Editing a nanobody against RsfS

The starting design is a nanobody modelled against the ribosomal silencing factor RsfS from Ichthyocystis. The structures are computed, and every effect on binding is a prediction drawn from them, not a measurement.

Starting nanobody: EVQLVESGGGLVQAGGSLRLSCVASGINIRLIVMAWYRQPPGNERDWVATIVSKRRKYADSVKGRFTVSRDNAKNTLYLQMNSLEPEDTATYYCWDILRGIWGQGTLVTVSS

Target sequence: MDDLLHQLIINTLETHKAQDVVFLDTSSFSTIFDSMIVASVGNPRHVQALGRYLVEALRKDKYQIVGVEGEGDGNWILIDAGVTIIHIMLTEVREYYAIEELWNKSPGSSRK

Backbone model:
């Protein structure tokens, strides 16, 4: 179930040309959901369209959508799919937010 | 820069109530997953509550007594604590799960 959901989300994002799709295992940080998926695109209209495509894909396959935030903004959309939280961002917003610093923890030269 | 500042802690008698605030700057609280944690004296941090989109979830020890909410216009997360017990004594922290950013904490002391 979770693997199928993650695959649907990632495939939908990649089919619609999302960039830098990243899967984050958040089960050690949260008791309410197990994962986050982060993706970016280059313009606000694409952010909005990708959000709509993903909502449509989730509904078609009968997955629960608990909530959607930021859908009219074009900068950042949060989709709450229950066990997975999806973030769709403008590339520049993602860079400003700098999430890579947290998830890019390195014990040295190699990234784990 | 993204910052989280907790306030509202203090000394309260058992059975009393207290409302904690977490003011965020540099981030739109509506678009992120926020949590409350607490660290009792001499113990590790324990999860208290999480808020994402339309969902709230609580640790069993606080269900029915604590309520998490947010005011998006003020960019502020709240924790309303009712029917306080001495075991609720702790430093309370708000947390942005995606960036892994903690506030400085606010001390709550519940006397018997």
């Amino acid at each position: 179930m979770d693997d199928l959901l993650h695959q649907l989300i990632i495939n939908t994002l990649e089919t619609h040309k999302a960039q830098d799709v990243v899967f984050l295992d958040t089960s050690s940080f949260s008791t309410i959901f197990d994962s986050m998926i982060v993706a970016s695109v280059g313009n606000p209209r694409h952010v909005q369209a990708l959000g709509r495509y993903l909502v449509e894909a989730l509904r078609k396959d009968k997955y629960q959508i608990v909530g959607v935030e930021g859908e009219g903004d074009g900068n950042w959309i949060l989709i709450d799919a229950g066990v997975t939280i999806i973030h769709i961002m403008l590339t520049e917003v993602r860079e400003y937010y700098a999430i890579e610093e947290l998830w890019n923890k390195s014990p040295g030269s190699s990234r784990k | 820069e993204v910052q989280l500042v907790e306030s509202g802690g203090g000394l309260v008698q058992a059975g009393g109530s207290l409302r904690l605030s977490c003011v965020a700057s540099g981030i739109n609280i509506r678009l992120i997953v926020m949590a409350w944690y607490r660290q009792p004296p001499g113990n590790e941090r324990d999860w208290v509550a999480t808020i994402v989109s339309k969902r709230r979830k609580y640790a069993d020890s606080v269900k029915g007594r604590f309520t998490v909410s947010r005011d998006n216009a003020k960019n502020t997360l709240y924790l309303q604590m009712n029917s306080l017990e001495p075991e609720d004594t702790a430093t309370y922290y708000c947390w942005d799960i995606l960036r892994g950013i903690w506030g400085q904490g606010t001390l709550v002391t519940v006397s018997s």

Numbering runs sequentially along each chain, not by an antibody scheme, and residues belong to the nanobody unless marked as the target's.

All three binding loops take part. In CDR1, Leu31 and Ile32 rest against target Trp76. CDR2 surrounds target Ile32, while its Arg55 forms a salt bridge with target Asp80. In CDR3, Ile97 and Leu98 cover a largely nonpolar patch that includes target Phe33, Met36 and Ile99.

Q: Step 1 makes Asp96→Leu and Ile97→Val in CDR3. What happens?

A: Predicted affinity decreases sharply. Leu96 cannot keep the aspartate's hydrogen bond to target Tyr97, and the shorter Val97 leaves target Phe33 and Met36 for Trp103. Either edit could be responsible.

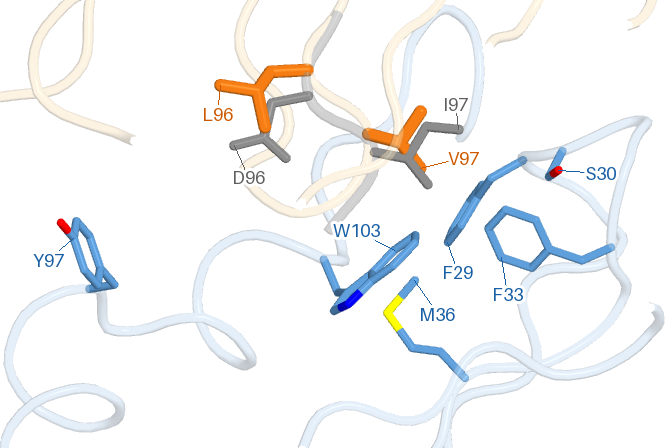
Asp96→Leu and Ile97→Val near target Phe33, Met36 and Tyr97, with old side chains gray, new ones orange and target residues blue. The close-ups each come from a single predicted structure, whose polar contacts are dashed; the discussion ignores those that don't recur across predictions.

Q: How do Val52→Phe and Lys57→Arg in CDR2 fare in step 2?

A: They are predicted to weaken binding greatly. Phe52 reaches target Phe33, Asp80 and Ile85, but Arg57 lacks the lysine's hydrogen bond to the backbone of target Thr31. CDR3 also loses contacts, suggesting that the added bulk shifts the nanobody.

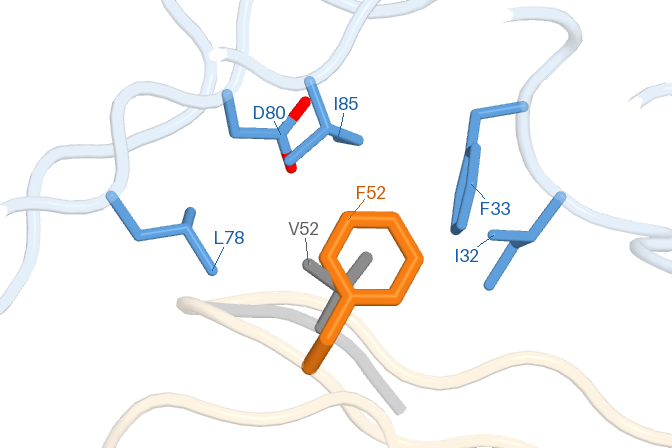
Val52→Phe among target Ile32, Phe33, Asp80 and Ile85.

Q: Step 3 combines Leu31→Trp in CDR1 with Asp96→Tyr and Leu98→Thr in CDR3. What follows?

A: The variant is far inferior by the score. No reliable bound arrangement emerges, so its contacts cannot be read. A small, polar threonine may be a poor substitute for the leucine beside target Met36 and Ile99.

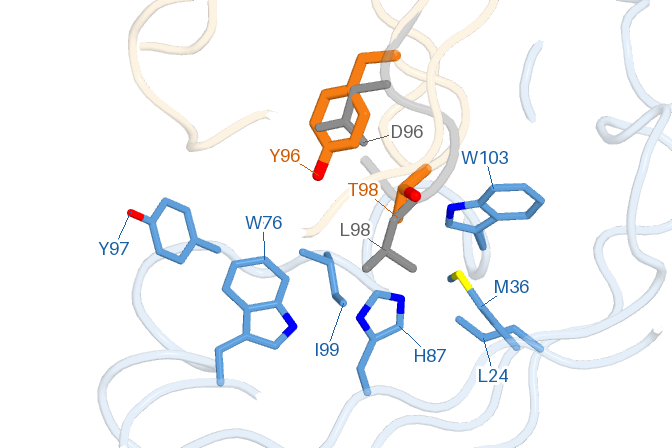
Leu98→Thr and Asp96→Tyr with target Met36, Tyr97 and Ile99.

Q: Step 4 edits each loop, with Leu31→Ile, Arg55→Pro and Leu98→Ile. What is the effect?

A: Predicted affinity decreases steeply. Proline has neither the charge nor the hydrogen-bond donors that tied Arg55 to target Asp80 and the backbone of target Ile32 and Gly82. Arg56 takes over the salt bridge, but Ile31 loses target Glu69, and Ile98 loses target His87 and Tyr97.

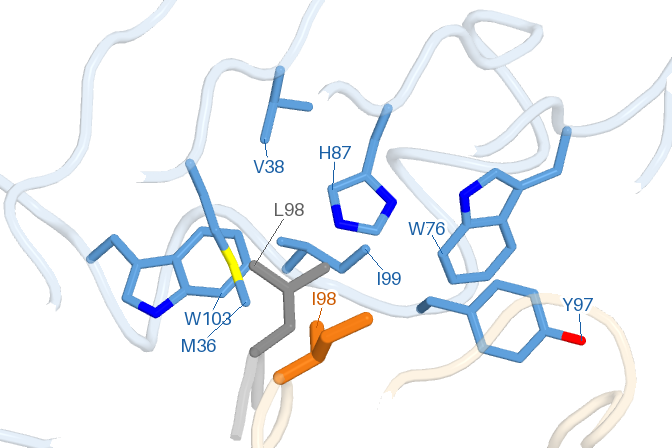
Leu98→Ile beside target Met36, His87, Ile99 and Trp103.

Q: What comes of Ser53→Thr in CDR2 and Ile97→Glu in CDR3 in step 5?

A: The pair is predicted to strengthen binding and becomes the running best. Thr53 keeps the serine's hydrogen bond to target Asp80 and, with its extra methyl group, fits against target Gly67 and Asp80. Glu97 stays on target Phe33 and trades target Met36 for the polar Ser30. Gly26 gains a backbone hydrogen bond to target Tyr97 as Asp96 loses its own bond there. Neither edit can be credited alone.

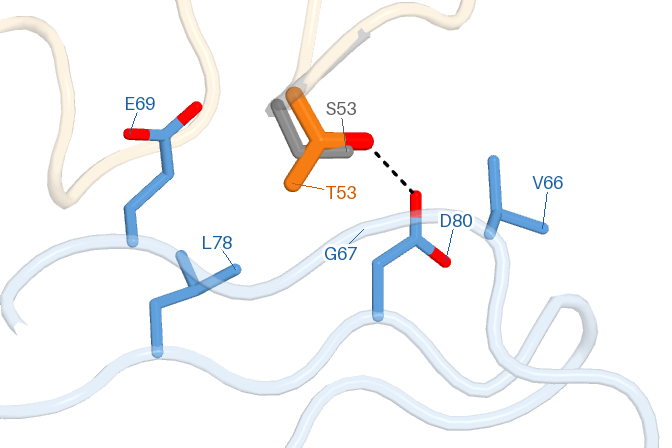
Ser53→Thr beside target Gly67 and Asp80.

Q: Step 6 tries Leu31→Ile and Thr53→Asn. How does it compare?

A: It is inferior by the score. Ile31 keeps the leucine's partners, and Asn53 still hydrogen-bonds to target Asp80. However, Asn53 leans toward target Glu69, giving up the threonine's close fit at target Gly67 and Asp80, which may be the cost.

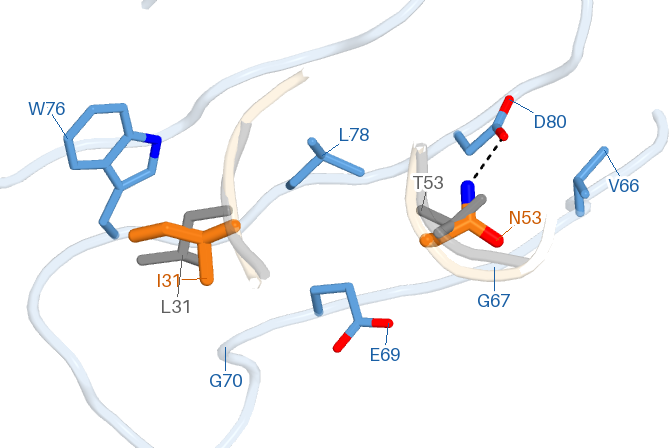
Thr53→Asn and Leu31→Ile near target Glu69, Trp76 and Asp80.

Q: What do Arg55→Leu and Glu97→Asp do in step 7?

A: They are predicted to weaken binding substantially. Leu55 finds target Phe33 but cannot replace the arginine's salt bridge or hydrogen bonds. Asp97, one carbon shorter than glutamate, slips off target Ser30 and Phe33. Lys57 also loses its bond to the target backbone.

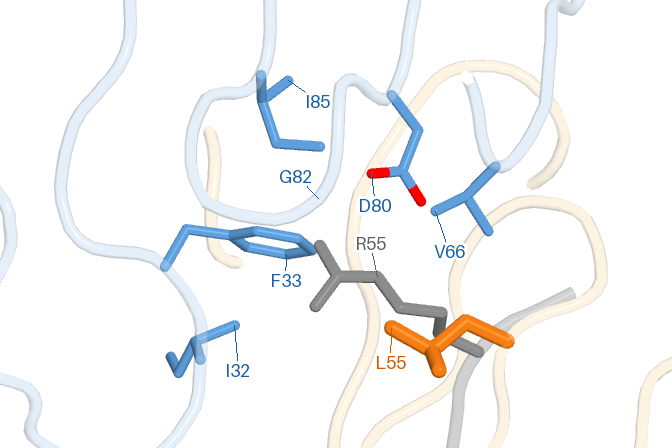
Arg55→Leu near target Ile32, Phe33, Asp80 and Gly82.

Q: Step 8 introduces two rings, Arg55→Tyr in CDR2 and Arg99→Phe in CDR3. What results?

A: Predicted affinity decreases. Tyr55 still lies against target Ile32 and Val66, and Phe99 adds target Ile99, but both arginines' polar links disappear. Nonpolar contact alone seems insufficient at position 55.

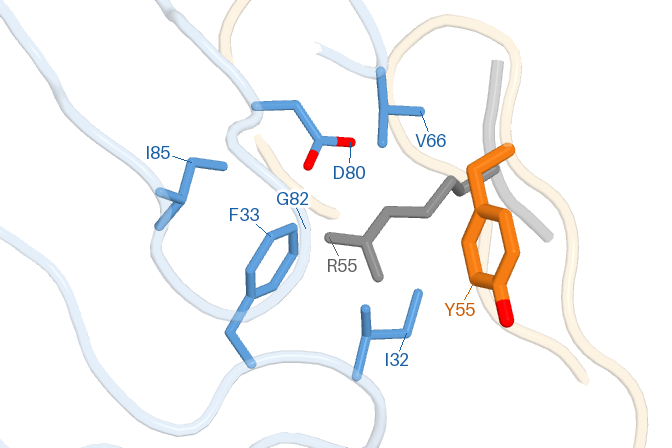
Arg55→Tyr near target Ile32, Val66 and Asp80.

Q: Step 9 makes Leu31→Glu and Val33→Tyr in CDR1, plus Thr50→Tyr in CDR2. How does it do?

A: By the score it is far inferior, and its placement on the target is uncertain. Glu31 might repel target Glu69, and the tyrosines might crowd target Ile32 and Phe33, where small side chains sat.

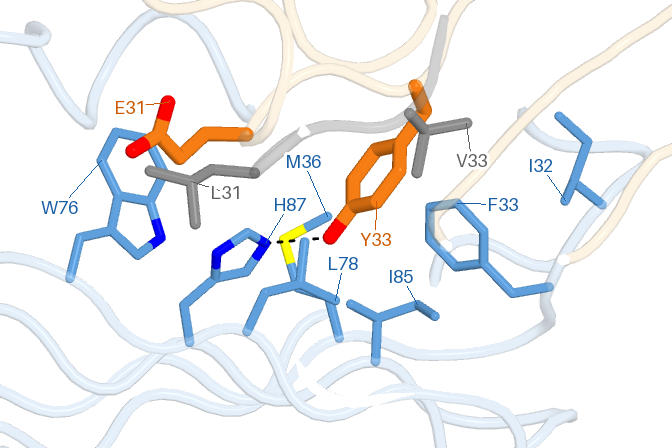
Val33→Tyr and Leu31→Glu with target Ile32, Phe33 and Trp76.

Q: What about Val52→Pro and Leu98→Ile in step 10?

A: A large decrease in predicted affinity follows, with no dependable model of the complex. Proline could distort CDR2 where valine met target Ile32 and Leu78. Isoleucine, branching nearer the backbone, may fit the leucine's site poorly.

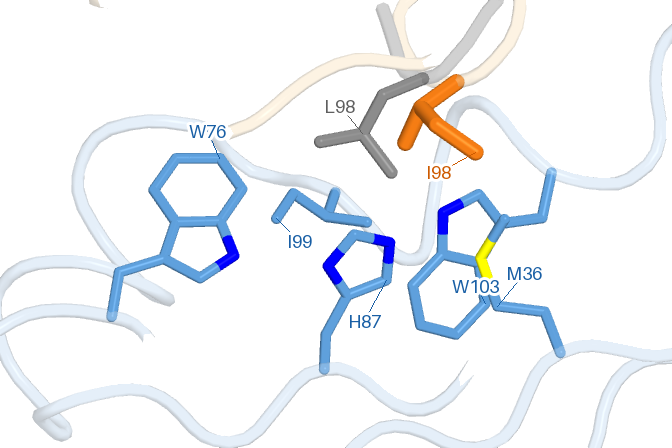
Leu98→Ile near target Met36, Trp76 and Ile99, with the variant laid onto the earlier design's pose.

Q: Step 11 pairs Ile32→Val in CDR1 with Thr53→Arg in CDR2. Which way does it go?

A: Binding is predicted to weaken. Val32 stays on target Trp76, and Arg53 gains a salt bridge to target Glu69. Yet Arg55 loses its hold on target Ile32, so the new charge pair may come at a neighbour's expense.

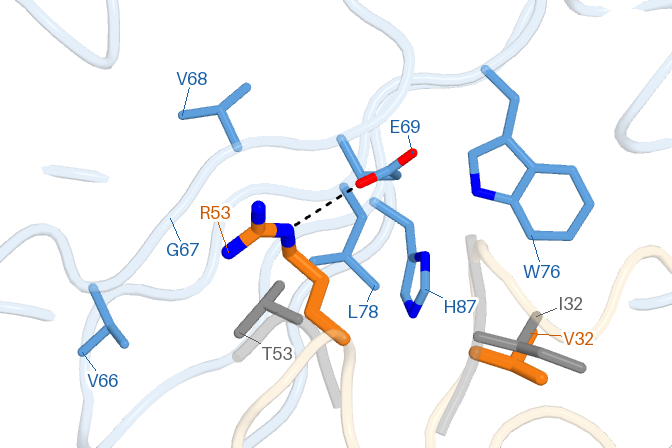
Thr53→Arg and Ile32→Val near target Glu69, Trp76 and Leu78.

Q: In step 12, CDR1 receives Ile27→Phe and Ile32→Ser. What is the outcome?

A: The design is inferior by the score. Both isoleucines lay against target Trp76, and neither replacement does. Phe27 only grazes target Tyr97, and Ser32 hardly reaches target Leu78. Losing nonpolar cover on the tryptophan is a plausible cause.

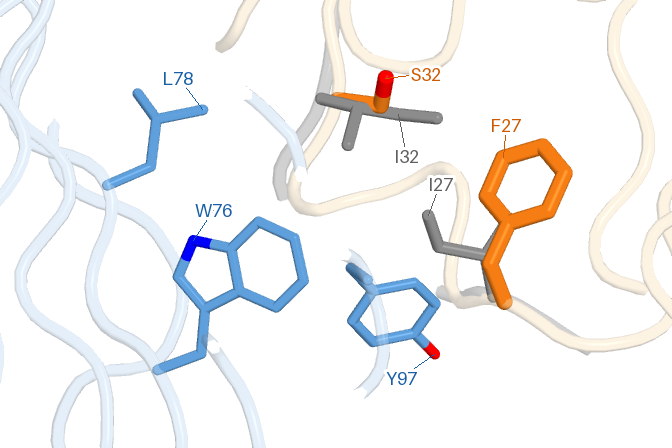
Ile27→Phe and Ile32→Ser with target Trp76, Leu78 and Tyr97.

Q: Step 13 brings Lys54→Tyr in CDR2 and Glu97→Arg in CDR3. What changes?

A: Predicted affinity decreases. Position 54 remains peripheral. Arg97 leaves target Ser30 and Phe33 for Phe29 and Met36, bonding to the backbone of target Phe29, while Thr50 loses its bond to target Thr31. These exchanges do not clearly explain the result.

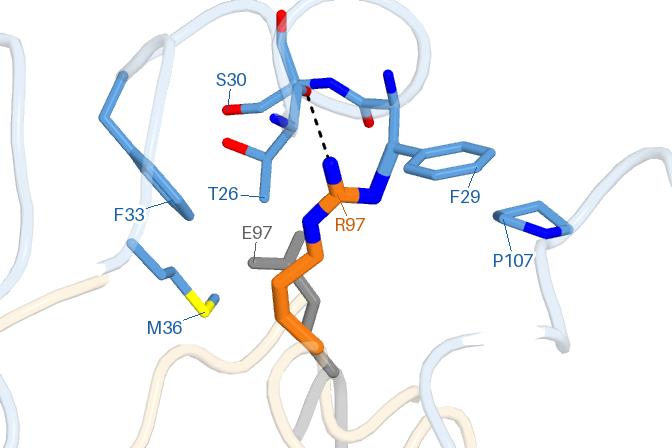
Glu97→Arg among target Phe29, Ser30, Phe33 and Met36.

Q: Where do Leu31→Pro in CDR1 and Arg56→Tyr in CDR2 lead in step 14?

A: They are predicted to weaken binding markedly. Tyr56, like the arginine, merely brushes target Ile32. Positions 27, 31 and 32 all lose target Trp76, and Gly26 loses its hydrogen bond, suggesting that proline's constrained backbone reshapes CDR1.

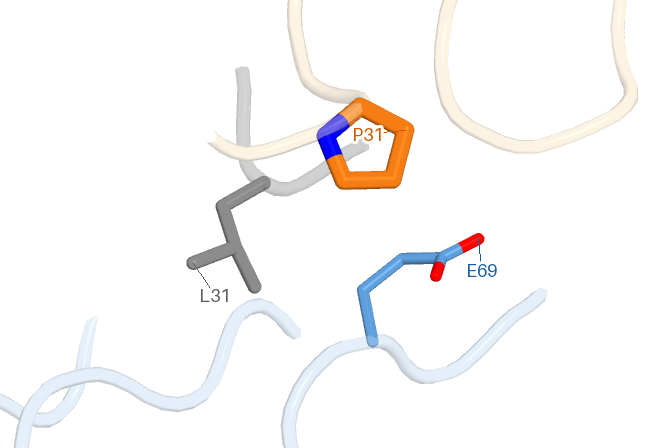
Leu31→Pro near target Glu69, with the old binder laid onto the new pose.

Q: Step 15 makes Arg99→Leu and Gly100→Tyr in CDR3. How does it compare?

A: It is superior by the score, and both edits enter the running best. Leu99 gives up a hydrogen bond to the target backbone but stays against target Tyr97 and Leu102, helical residues suited to a nonpolar partner. Tyr100 reaches target Phe29 and Trp103, which glycine did not. Either edit could supply the gain.

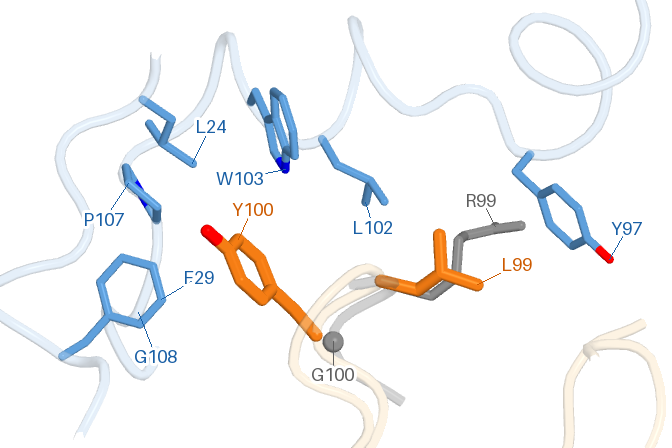
Arg99→Leu and Gly100→Tyr near target Phe29, Tyr97, Leu102 and Trp103.

Q: What is the effect of Leu31→Tyr and Val33→Thr in CDR1 in step 16?

A: Predicted affinity is essentially unchanged, and the running best stands. Tyr31 trades target Glu69 for Gly70 and hydrogen-bonds to the backbone of target Trp76, but the nanobody's Ile32 loses that tryptophan, perhaps cancelling the benefit. Thr33, shaped like valine, stays on target Phe33.

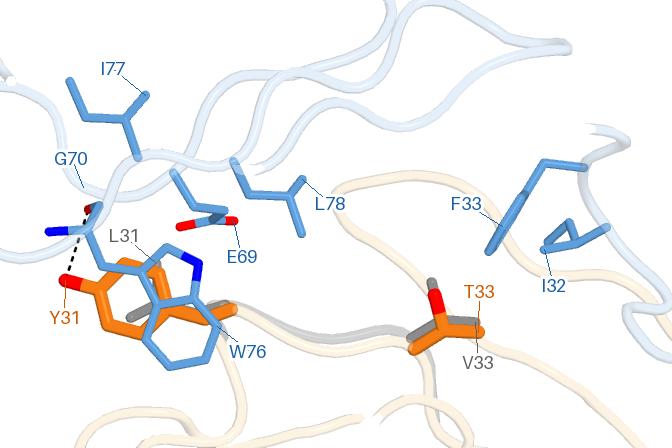
Leu31→Tyr and Val33→Thr near target Phe33, Gly70 and Trp76.

Q: Step 17 combines Gly26→Ile and Leu31→Trp in CDR1 with Leu98→Val in CDR3. What happens?

A: The combination is predicted to weaken binding. Ile26 adds target Tyr96, and Trp31 spreads over target Asn75, Trp76 and Tyr97. The shorter Val98 gains a backbone bond to target Trp103 but loses target Met36, His87 and Ile99, which may outweigh the additions.

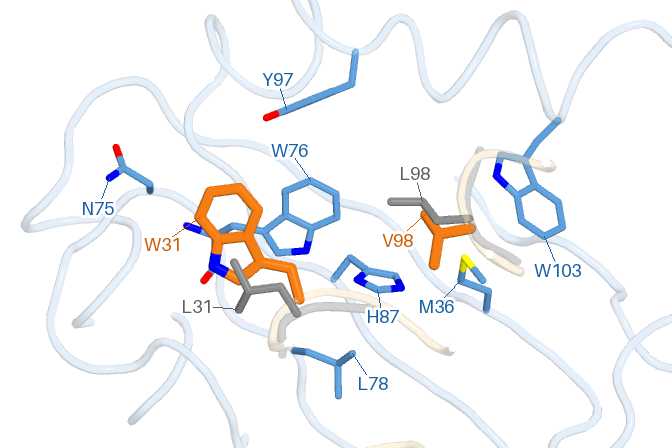
Leu98→Val and Leu31→Trp near target Met36, Trp76 and His87.

Q: Step 18 touches every loop, with Val33→Thr, Arg56→Thr and Tyr100→Gly. What results?

A: Predicted affinity increases, making this the running best. Thr33 keeps target Phe33, Thr56 skims target Ile32 where arginine had no steady partner, and Gly100 gives up target Phe29 and Trp103. The contacts do not explain the gain. Tyr100 appears dispensable, hinting that Leu99 mattered more in step 15.

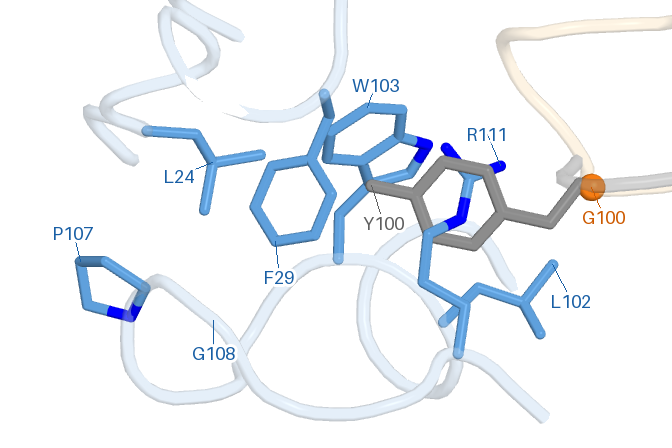
Tyr100→Gly near target Phe29, Trp103 and Arg111.

Q: How do Leu31→Ile, Thr56→Lys and Lys57→Ser fare in step 19?

A: The variant is far inferior by the score. Ile31 keeps the leucine's partners and adds target Ile77, while position 56 stays marginal. The short Ser57 still meets target Ile32 but loses the hydrogen bond to the backbone of target Thr31. That bond also vanishes in steps 2 and 7, making it a likely contributor.

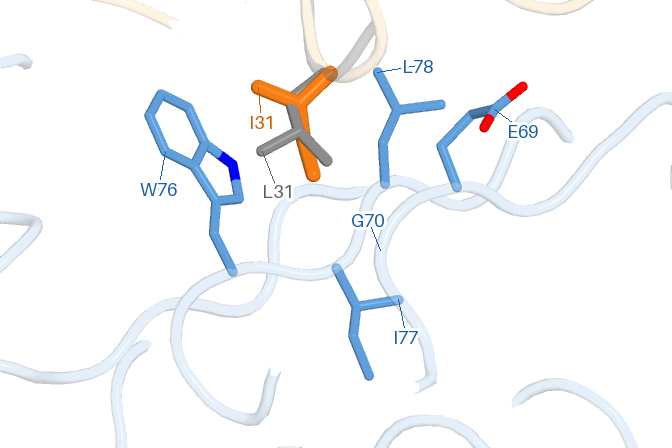
Leu31→Ile beside target Glu69, Trp76 and Ile77.

The best design overall comes from step 18 and is far superior to the start by the score. It carries Val33→Thr, Ser53→Thr, Arg56→Thr, Ile97→Glu and Arg99→Leu, and its interface is predicted with confidence.

Final nanobody: EVQLVESGGGLVQAGGSLRLSCVASGINIRLITMAWYRQPPGNERDWVATIVTKRTKYADSVKGRFTVSRDNAKNTLYLQMNSLEPEDTATYYCWDELLGIWGQGTLVTVSS

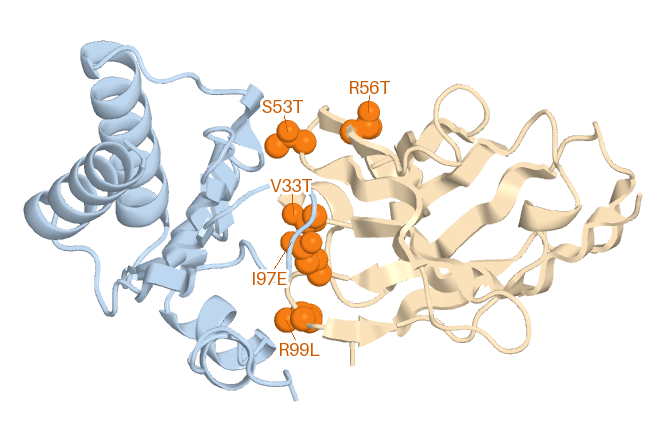
The final complex, with the target pale blue, the nanobody pale orange and side chains that differ from the start as orange spheres.

Because edits always come in groups, what this target wants at any one position is an inference. In CDR2, the predictions favor long, positively charged hydrogen-bond donors: Arg55 for target Asp80 and the nearby loop backbones, and Lys57 for the backbone of target Thr31. Their neighbours do best when compact, with Thr50 and Val52 against target Ile32 and Thr53 bonding to target Asp80.

Elsewhere, the predictions favor aliphatic side chains on the target's aromatic and nonpolar surfaces. Ile27, Leu31 and Ile32 surround target Trp76, although tyrosine appears tolerated at position 31. Leu98 reaches target Met36, His87 and Ile99, and Leu99 lies along target Tyr97 and Leu102. Beside target Phe33, a small residue suits position 33, and Glu97 is long enough to touch the ring while bonding to target Ser30.

The predictions disfavor variants that put proline in CDR1 or CDR2, replace Arg55, Lys57 or Leu98, or bring large rings to positions 33, 50 or 52. New contacts seldom raise predicted affinity when those established ones are disturbed.